The target is the molybdopterin synthase catalytic subunit from Haemophilus ducreyi.

Target sequence: MQQSVIEVQQAPFDQHAIYQWLSEPHSVGATTIFVGKVREMNLGDNVSGLYLEHYPAMTKKALQEIVNQARQRWELQRIAVIHRIGQLHTGDEIVLVGVSSAHRGDAYLANEFIMDYLKTKAPFWKRETTAEGERWIESRESDEQQLEKWR

Starting minibinder sequence: SEEEEREAAEVDLRRAKAEAQELLDDLENGRGIDNVAKIRTRLKHFFMFLKKYDLDIDDRKQLKDLAYSALNKYKEIKGLSDGDTAELQ

This is the structural model for those sequences.
Amino acid sequence: MQQSVIEVQQAPFDQHAIYQWLSEPHSVGATTIFVGKVREMNLGDNVSGLYLEHYPAMTKKALQEIVNQARQRWELQRIAVIHRIGQLHTGDEIVLVGVSSAHRGDAYLANEFIMDYLKTKAPFWKRETTAEGERWIESRESDEQQLEKWR
Amino acid sequence: SEEEEREAAEVDLRRAKAEAQELLDDLENGRGIDNVAKIRTRLKHFFMFLKKYDLDIDDRKQLKDLAYSALNKYKEIKGLSDGDTAELQ
Repeated sequence: MQQSVIEVQQAPFDQHAIYQWLSEPHSVGATTIFVGKVREMNLGDNVSGLYLEHYPAMTKKALQEIVNQARQRWELQRIAVIHRIGQLHTGDEIVLVGVSSAHRGDAYLANEFIMDYLKTKAPFWKRETTAEGERWIESRESDEQQLEKWR
Repeated sequence: SEEEEREAAEVDLRRAKAEAQELLDDLENGRGIDNVAKIRTRLKHFFMFLKKYDLDIDDRKQLKDLAYSALNKYKEIKGLSDGDTAELQ
């Protein structure tokens, strides 16, 4: 049975519990997990904080659509997409994308696909706190270009 | 649940309309006009909202009118062409 978990939350997530859930079916032969974090250095500046806002329903709808597209392309077991919102600090985890499947190729490709689309299609507002003040972060053209490989 | 999803979407929509009105008011009064990244990010999200949701006709019209009014005011203030802002839509 294919199962997906999509959560947008303020609270930290438990990577170990998510891994156990992703890997629990005996049909799983491979599990991939990507975790994004707030880096101390970004674009040459020290980053002390990252504030994330979103439209909850629009975000969940966008993430569900991405997961549905991934399942149309690959045969996957379980998928977890957990994204944090609110005030984060340097070193905090931001996002987890986990994919399990029978074979490692599908798990790798689907995880990359989901991350590439998430970076451009999920409507997060990001504001970094640096020594020079707060700055808004836009999605990059390079992020949009990554989607071309999935056509 | 389906009802919870509908309620969340309604909250999103009310917030988006309020934020679009706030942006328009700010631009009309010369507030925050130098924060280009913030303006562009908000506009992108309003138009993404219009593309992604099957809104009822009144809600769509309200958000659309506000979003385009804010976009047009932004273009006026910065002397931008339609081509300069095409990616926001």

None of these binders has been made or tested, so every structure and binding effect is a computed prediction.

## Variant 1: D12A

Binder Asp12, in helix 1, rests against target Tyr55 and Ala57 and hydrogen-bonds to the backbone of Ala57 and Met58. With D12A, predicted binding moves sharply downward. The variant has no reliable pose, so its contacts cannot be read. Alanine cannot make those side-chain hydrogen bonds, which probably anchor the helix. The starting design remains the baseline, on which the next mutation is made.

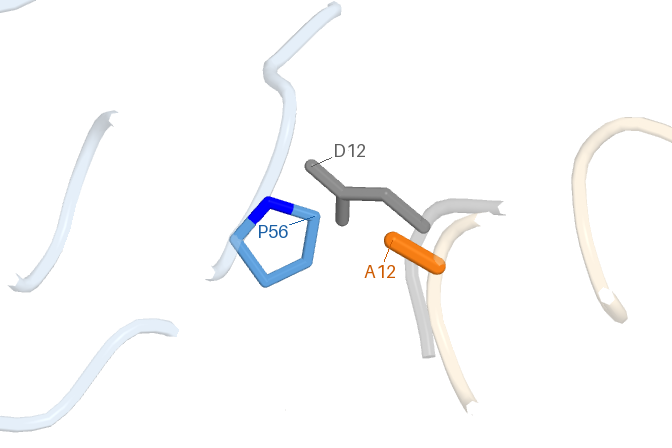
D12A near target Pro56, with the old binder laid onto the new pose (old side chain gray, new one orange, target blue). Only one of the repeated predictions is pictured each time, with dashes for its possible hydrogen bonds; some don't hold up in repeat predictions, and the text doesn't count them.

## Variant 2: Y53F

Binder Tyr53, in a loop, lies against target Ala57, Met58 and Lys61 and hydrogen-bonds to the backbone of the first two. Y53F is expected to improve binding greatly. Phenylalanine keeps all three neighbours without the hydrogen bonds, while binder Thr41 gains contact with target Trp136 and binder His45 with target Tyr55. Burying the hydroxyl may cost more than its bonds repay. Y53F joins the baseline.

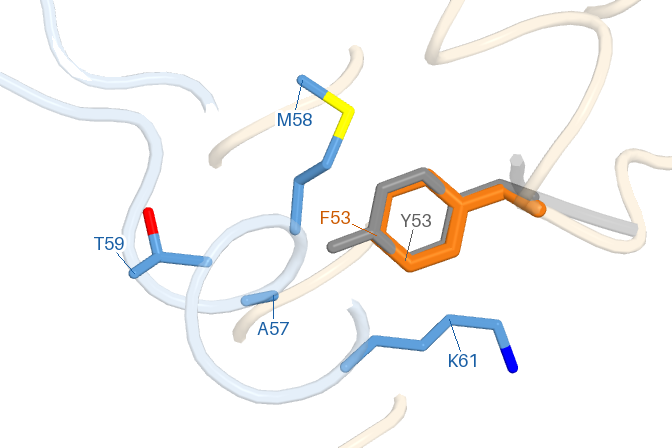
Y53F with target Ala57, Met58, Thr59 and Lys61.

## Variant 3: R42F

Binder Arg42, in helix 2, touches target Trp136. R42F probably impairs binding, according to the prediction, and is dropped. The ring reaches both target Trp125 and Trp136, but the contacts just gained by binder Thr41 and His45 disappear as others form. A rigid, nonpolar group here may unsettle the surrounding packing.

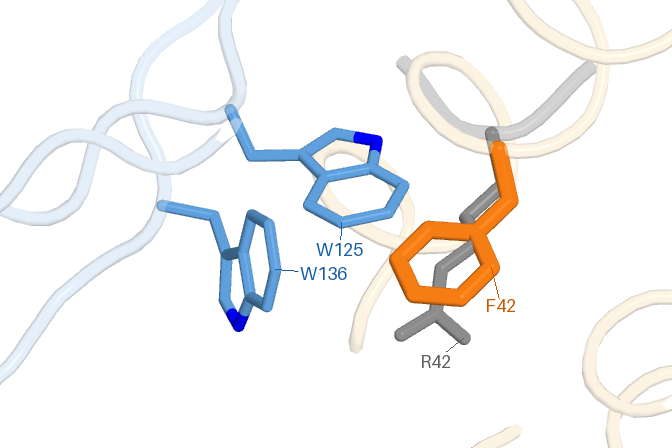
R42F with target Trp125 and Trp136.

## Variant 4: K52F/F53Y/L71F

Binder Lys52 forms a salt bridge with target Glu65, binder Phe53 covers target Ala57, Met58 and Lys61, and binder Leu71 in helix 3 has no lasting target contact. Following K52F/F53Y/L71F, the modelled complex is much less stable, so the baseline stands. Phe52 touches target Lys61 and Glu65 without a salt bridge, Tyr53 regains its hydrogen bonds, and Phe71 stays out of contact. Restoring the hydroxyl plausibly contributes, given variant 2, but the three effects cannot be separated.

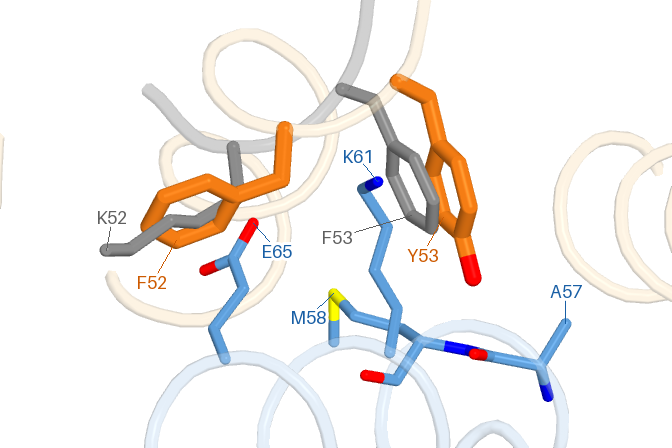
F53Y and K52F with target Ala57, Met58, Lys61 and Glu65.

## Variant 5: F53W

Binder Phe53 sits against target Ala57, Met58 and Lys61. Introducing F53W lowers predicted binding, and phenylalanine stays. Tryptophan keeps Ala57 and Lys61 but loses Met58, as does binder Met48. The double ring may be too bulky to settle into this spot.

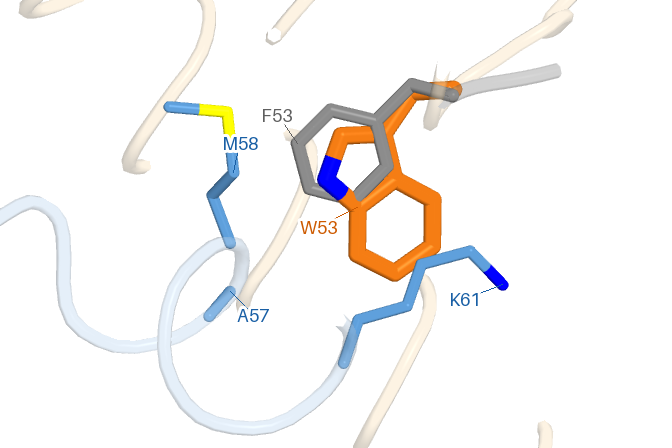
F53W with target Ala57, Met58 and Lys61.

## Variant 6: A16M/I33V/Y68E

Binder Ala16, in helix 1, touches target Tyr55, while binder Ile33 and Tyr68 have no persistent partner on the target. The A16M/I33V/Y68E variant is predicted to be a stronger binder than the baseline, and all three mutations carry forward. Met16 spans target Tyr55 and Met58, Val33 and Glu68 remain off the interface, and binder Lys52 gains target Lys61 and Ala62. Methionine may fill a hydrophobic gap, though this variant alone cannot assign the credit.

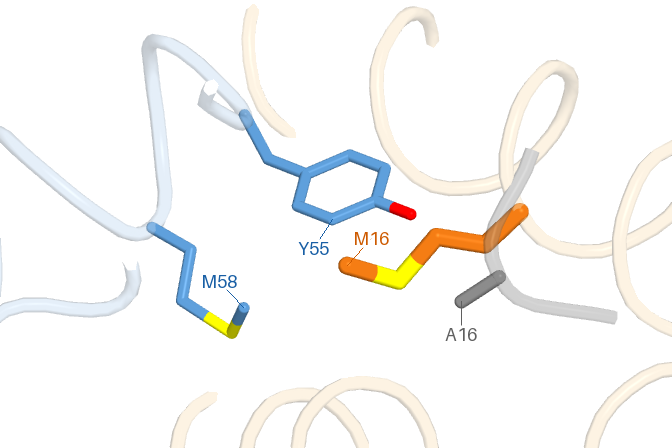
A16M with target Tyr55 and Met58.

## Variant 7: K52Q

Binder Lys52 now lies along target Lys61 and Ala62 and pairs with Glu65. With K52Q, computed binding moves slightly downward, and the mutation is not kept. Glutamine retains only the Lys61 contact, apparently giving up the charge pair without any better packing in return.

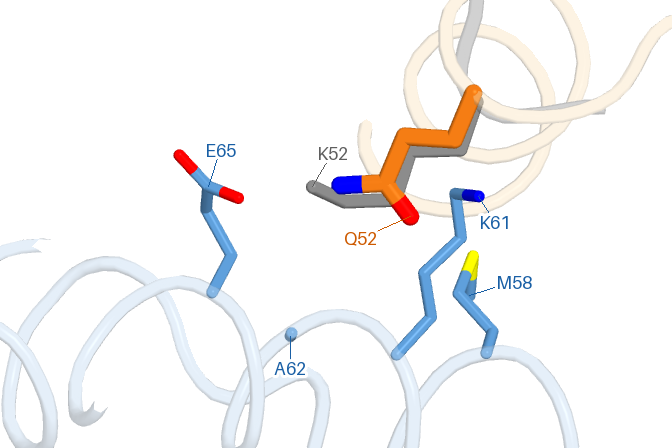
K52Q with target Met58, Lys61, Ala62 and Glu65.

## Variant 8: K52M

The same binder lysine, touching target Lys61, Ala62 and Glu65, becomes methionine. K52M is expected to improve binding and enters the baseline. Met52 nestles against target Met58, Lys61 and Ala62, and its backbone hydrogen-bonds to Lys61. Both glutamine and methionine lose the salt bridge, so the comparison suggests that added nonpolar packing more than pays for it.

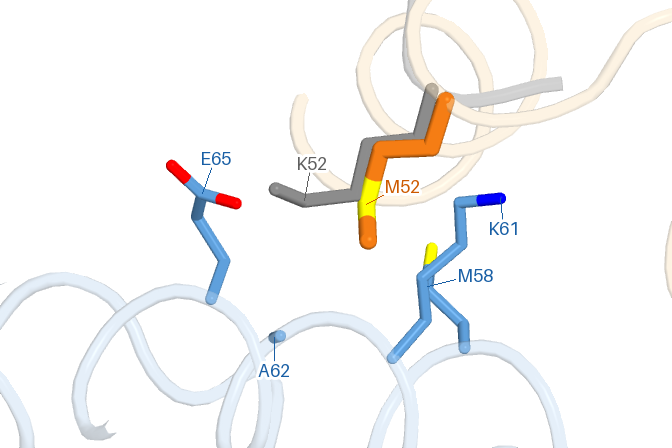
K52M with target Met58, Lys61, Ala62 and Glu65.

## Variant 9: V36L

Binder Val36, in helix 2, only grazes target Glu138. V36L probably makes no real difference to binding in the prediction, and is left out. Leucine makes the same marginal contact, so the position seems too peripheral for an extra carbon to matter.

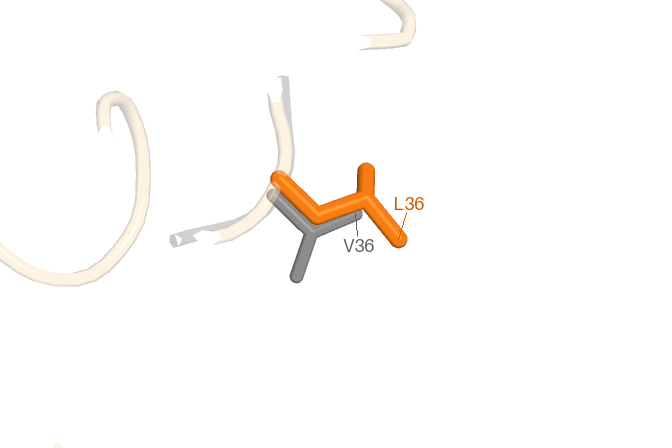
V36L, with no target residue near enough to draw.

## Variant 10: K38W

Binder Lys38, in helix 2, leans on target Trp136. Following K38W, the modelled complex is about equally stable, and lysine stays. The new ring touches target Trp125 and Trp136, but binder Ala37 loses target Trp136 and Glu138. The gains and losses may cancel.

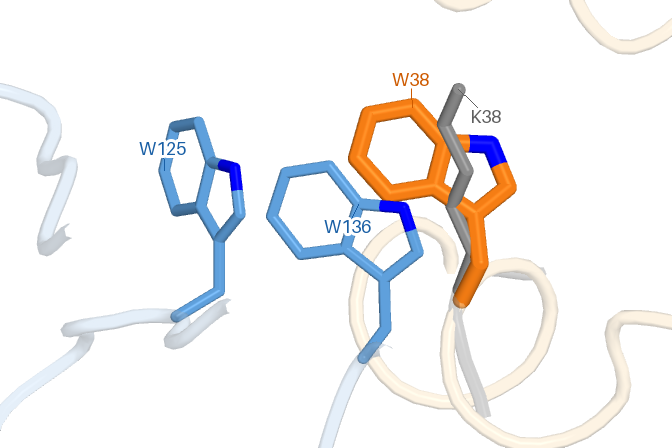
K38W with target Trp125 and Trp136.

## Variant 11: A8V/R42S/H45Y

Binder Ala8 brushes target Ala57, binder Arg42 now rests on target Trp125, and binder His45 touches target Tyr55, Met58, Pro123 and Trp125. Introducing A8V/R42S/H45Y leaves predicted binding essentially intact, and the baseline is unchanged. Val8 meets target Pro56 and Ala57, and Ser42 hydrogen-bonds to target Trp125. Tyr45 trades target Tyr55 for Phe124, bonding to its backbone. These added contacts do not explain the flat result, and opposing effects could be hidden within it.

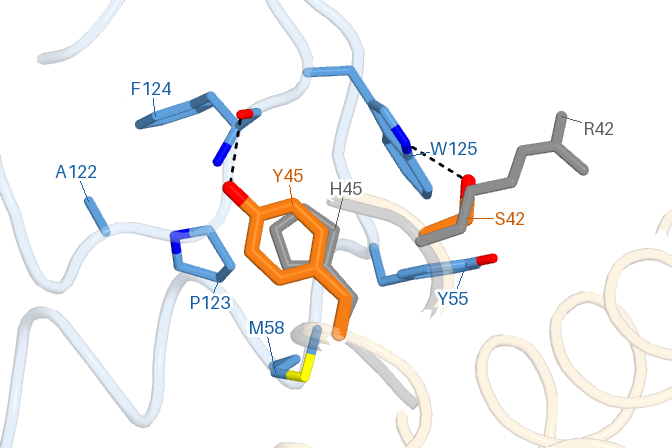
H45Y and R42S with target Tyr55, Met58 and Ala122 through Trp125.

## Variant 12: H45L/M52L/S81D

Binder His45 contacts target Tyr55, Met58, Pro123 and Trp125, binder Met52 contacts target Met58, Lys61 and Ala62, and binder Ser81 lies in a loop off the interface. The H45L/M52L/S81D variant is about equal to the baseline in computed binding and is not adopted. Both leucines keep their predecessors' neighbours, though the hydrogen bond to target Lys61 goes and binder Glu5 forms a salt bridge with that lysine. Asp81 finds no steady partner. Filling space may be the main job at positions 45 and 52.

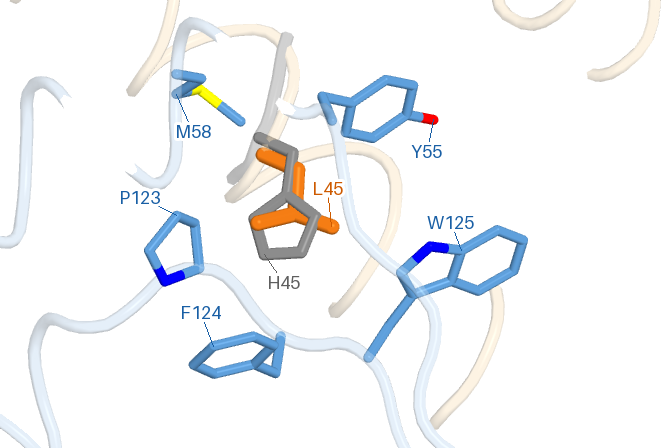
H45L with target Tyr55, Met58, Pro123, Phe124 and Trp125.

## Variant 13: R40H

Binder Arg40, in helix 2, lies against target Glu138 and forms a salt bridge with it. With R40H, predicted binding shows no clear shift, and arginine stays. Histidine still touches Glu138, but the salt bridges from both binder positions 40 and 44 vanish. These pairs probably add little, as is common where water competes for charges.

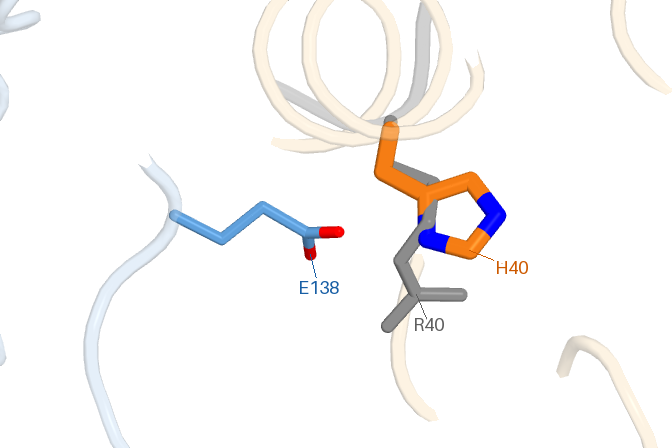
R40H with target Glu138.

## Variant 14: M16A

Binder Met16 spans target Tyr55 and Met58. M16A is expected to weaken binding, so methionine is retained. Alanine reaches only Tyr55, and binder His45 loses its own contact with that ring. This reversal isolates one mutation from variant 6 and supports the idea that the longer side chain helps by filling space.

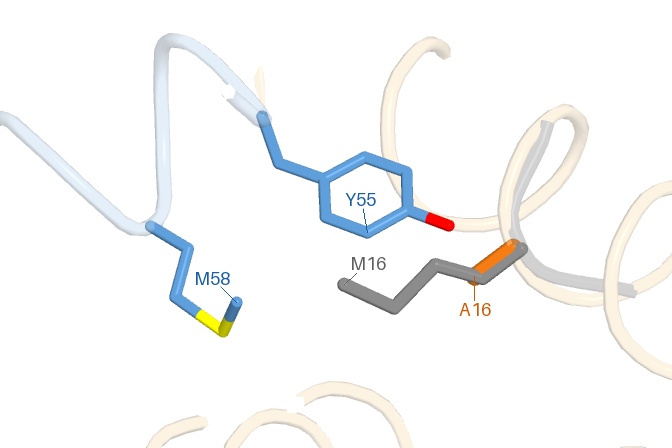
M16A with target Tyr55 and Met58.

## Variant 15: R42L

Binder Arg42 rests on target Trp125. As modelled, R42L probably impairs binding slightly, and it is set aside. Leucine keeps that contact, but binder Ala37 slips off target Trp136 and binder Arg40 loses its packing against target Glu138. With phenylalanine also unfavorable and serine tolerated in a combination, position 42 may prefer a polar side chain.

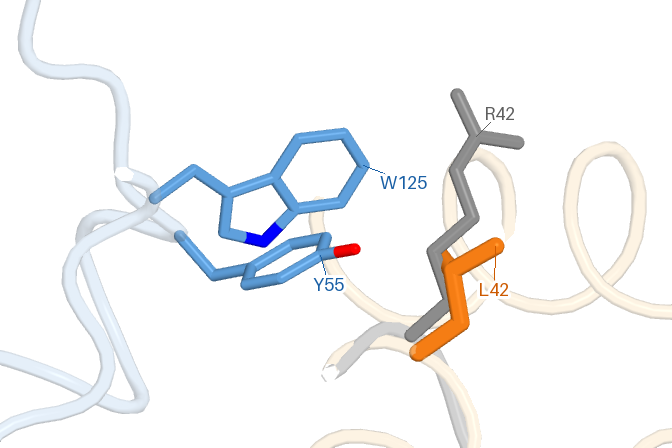
R42L with target Tyr55 and Trp125.

## Variant 16: F46V

Binder Phe46, in helix 2, makes only glancing contact with target Tyr55. Following F46V, the complex is predicted to be less stable, and the baseline holds. Valine has no steady target contact, binder Arg15 loses its salt bridge to target Glu53, and binder Met16 loses target Met58. The large ring likely acts indirectly, bracing helix 1 in its binding position.

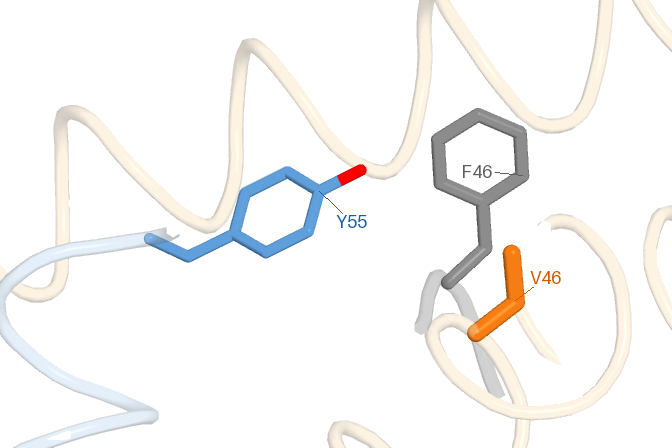
F46V with target Tyr55.

## Variant 17: R15V/A37K/K38W

Binder Arg15, in helix 1, pairs with target Glu53, hydrogen-bonds to the His54 backbone and lies against Tyr55. Binder Ala37 and Lys38 touch target Trp136, and Ala37 also meets target Glu138. Introducing R15V/A37K/K38W greatly lowers predicted binding, and none of it is kept. Val15 scarcely reaches target Tyr55, Lys37 keeps only target Glu138, and Trp38 touches target Trp125 and Trp136. Since K38W alone is about neutral, losing the arginine's polar bonds is a likely cause, though A37K may share the blame.

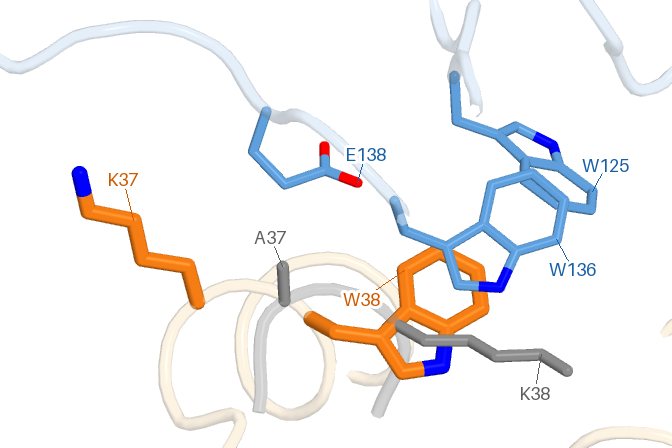
K38W and A37K with target Trp125, Trp136 and Glu138.

## Variant 18: D12L

Binder Asp12 still touches target Tyr55 and Ala57 and bonds to the backbone of Ala57 and Met58. The D12L variant is predicted to be a far weaker binder than the baseline and is discarded. Leucine touches only Tyr55, and binder Arg15 loses its bonds to target Glu53 and His54. Aspartate probably caps the free backbone NH groups at the start of a target helix, which neither alanine nor leucine can do.

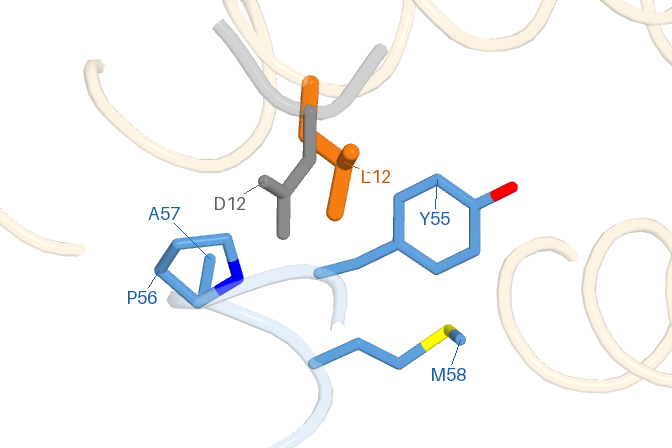
D12L with target Tyr55, Pro56, Ala57 and Met58.

## The final design and what the target favors

The best design is variant 8, which carries A16M/I33V/K52M/Y53F/Y68E. It has a confidently modelled interface and is predicted to bind far better than the start.

Final sequence: SEEEEREAAEVDLRRMKAEAQELLDDLENGRGVDNVAKIRTRLKHFFMFLKMFDLDIDDRKQLKDLAESALNKYKEIKGLSDGDTAELQ

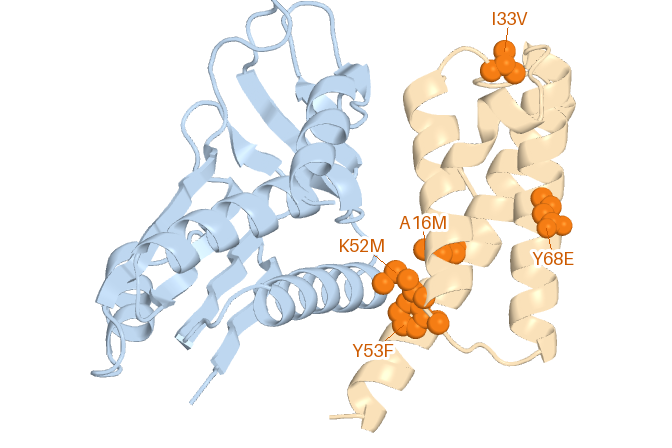
The final complex, with the target pale blue, the binder pale orange and side chains that differ from the start as orange spheres.

The predictions favor a binder that combines polar anchors with hydrophobic packing around target Tyr55 and Met58. The anchors are binder Asp12, bonded to the backbone of target Ala57 and Met58, and probably binder Arg15, bonded to target Glu53 and His54. The packing is best served by flexible, nonpolar methionines at binder positions 16 and 52 and phenylalanine at 53, with Phe46 as a likely brace.

The predictions disfavor nonpolar replacements at binder positions 12 and 42, smaller side chains at 16 and 46, a hydroxyl or larger ring at 53 and, mildly, glutamine at 52. The single mutations at binder positions 36, 38 and 40, near target Trp136 and Glu138, are tolerated but bring no predicted gain.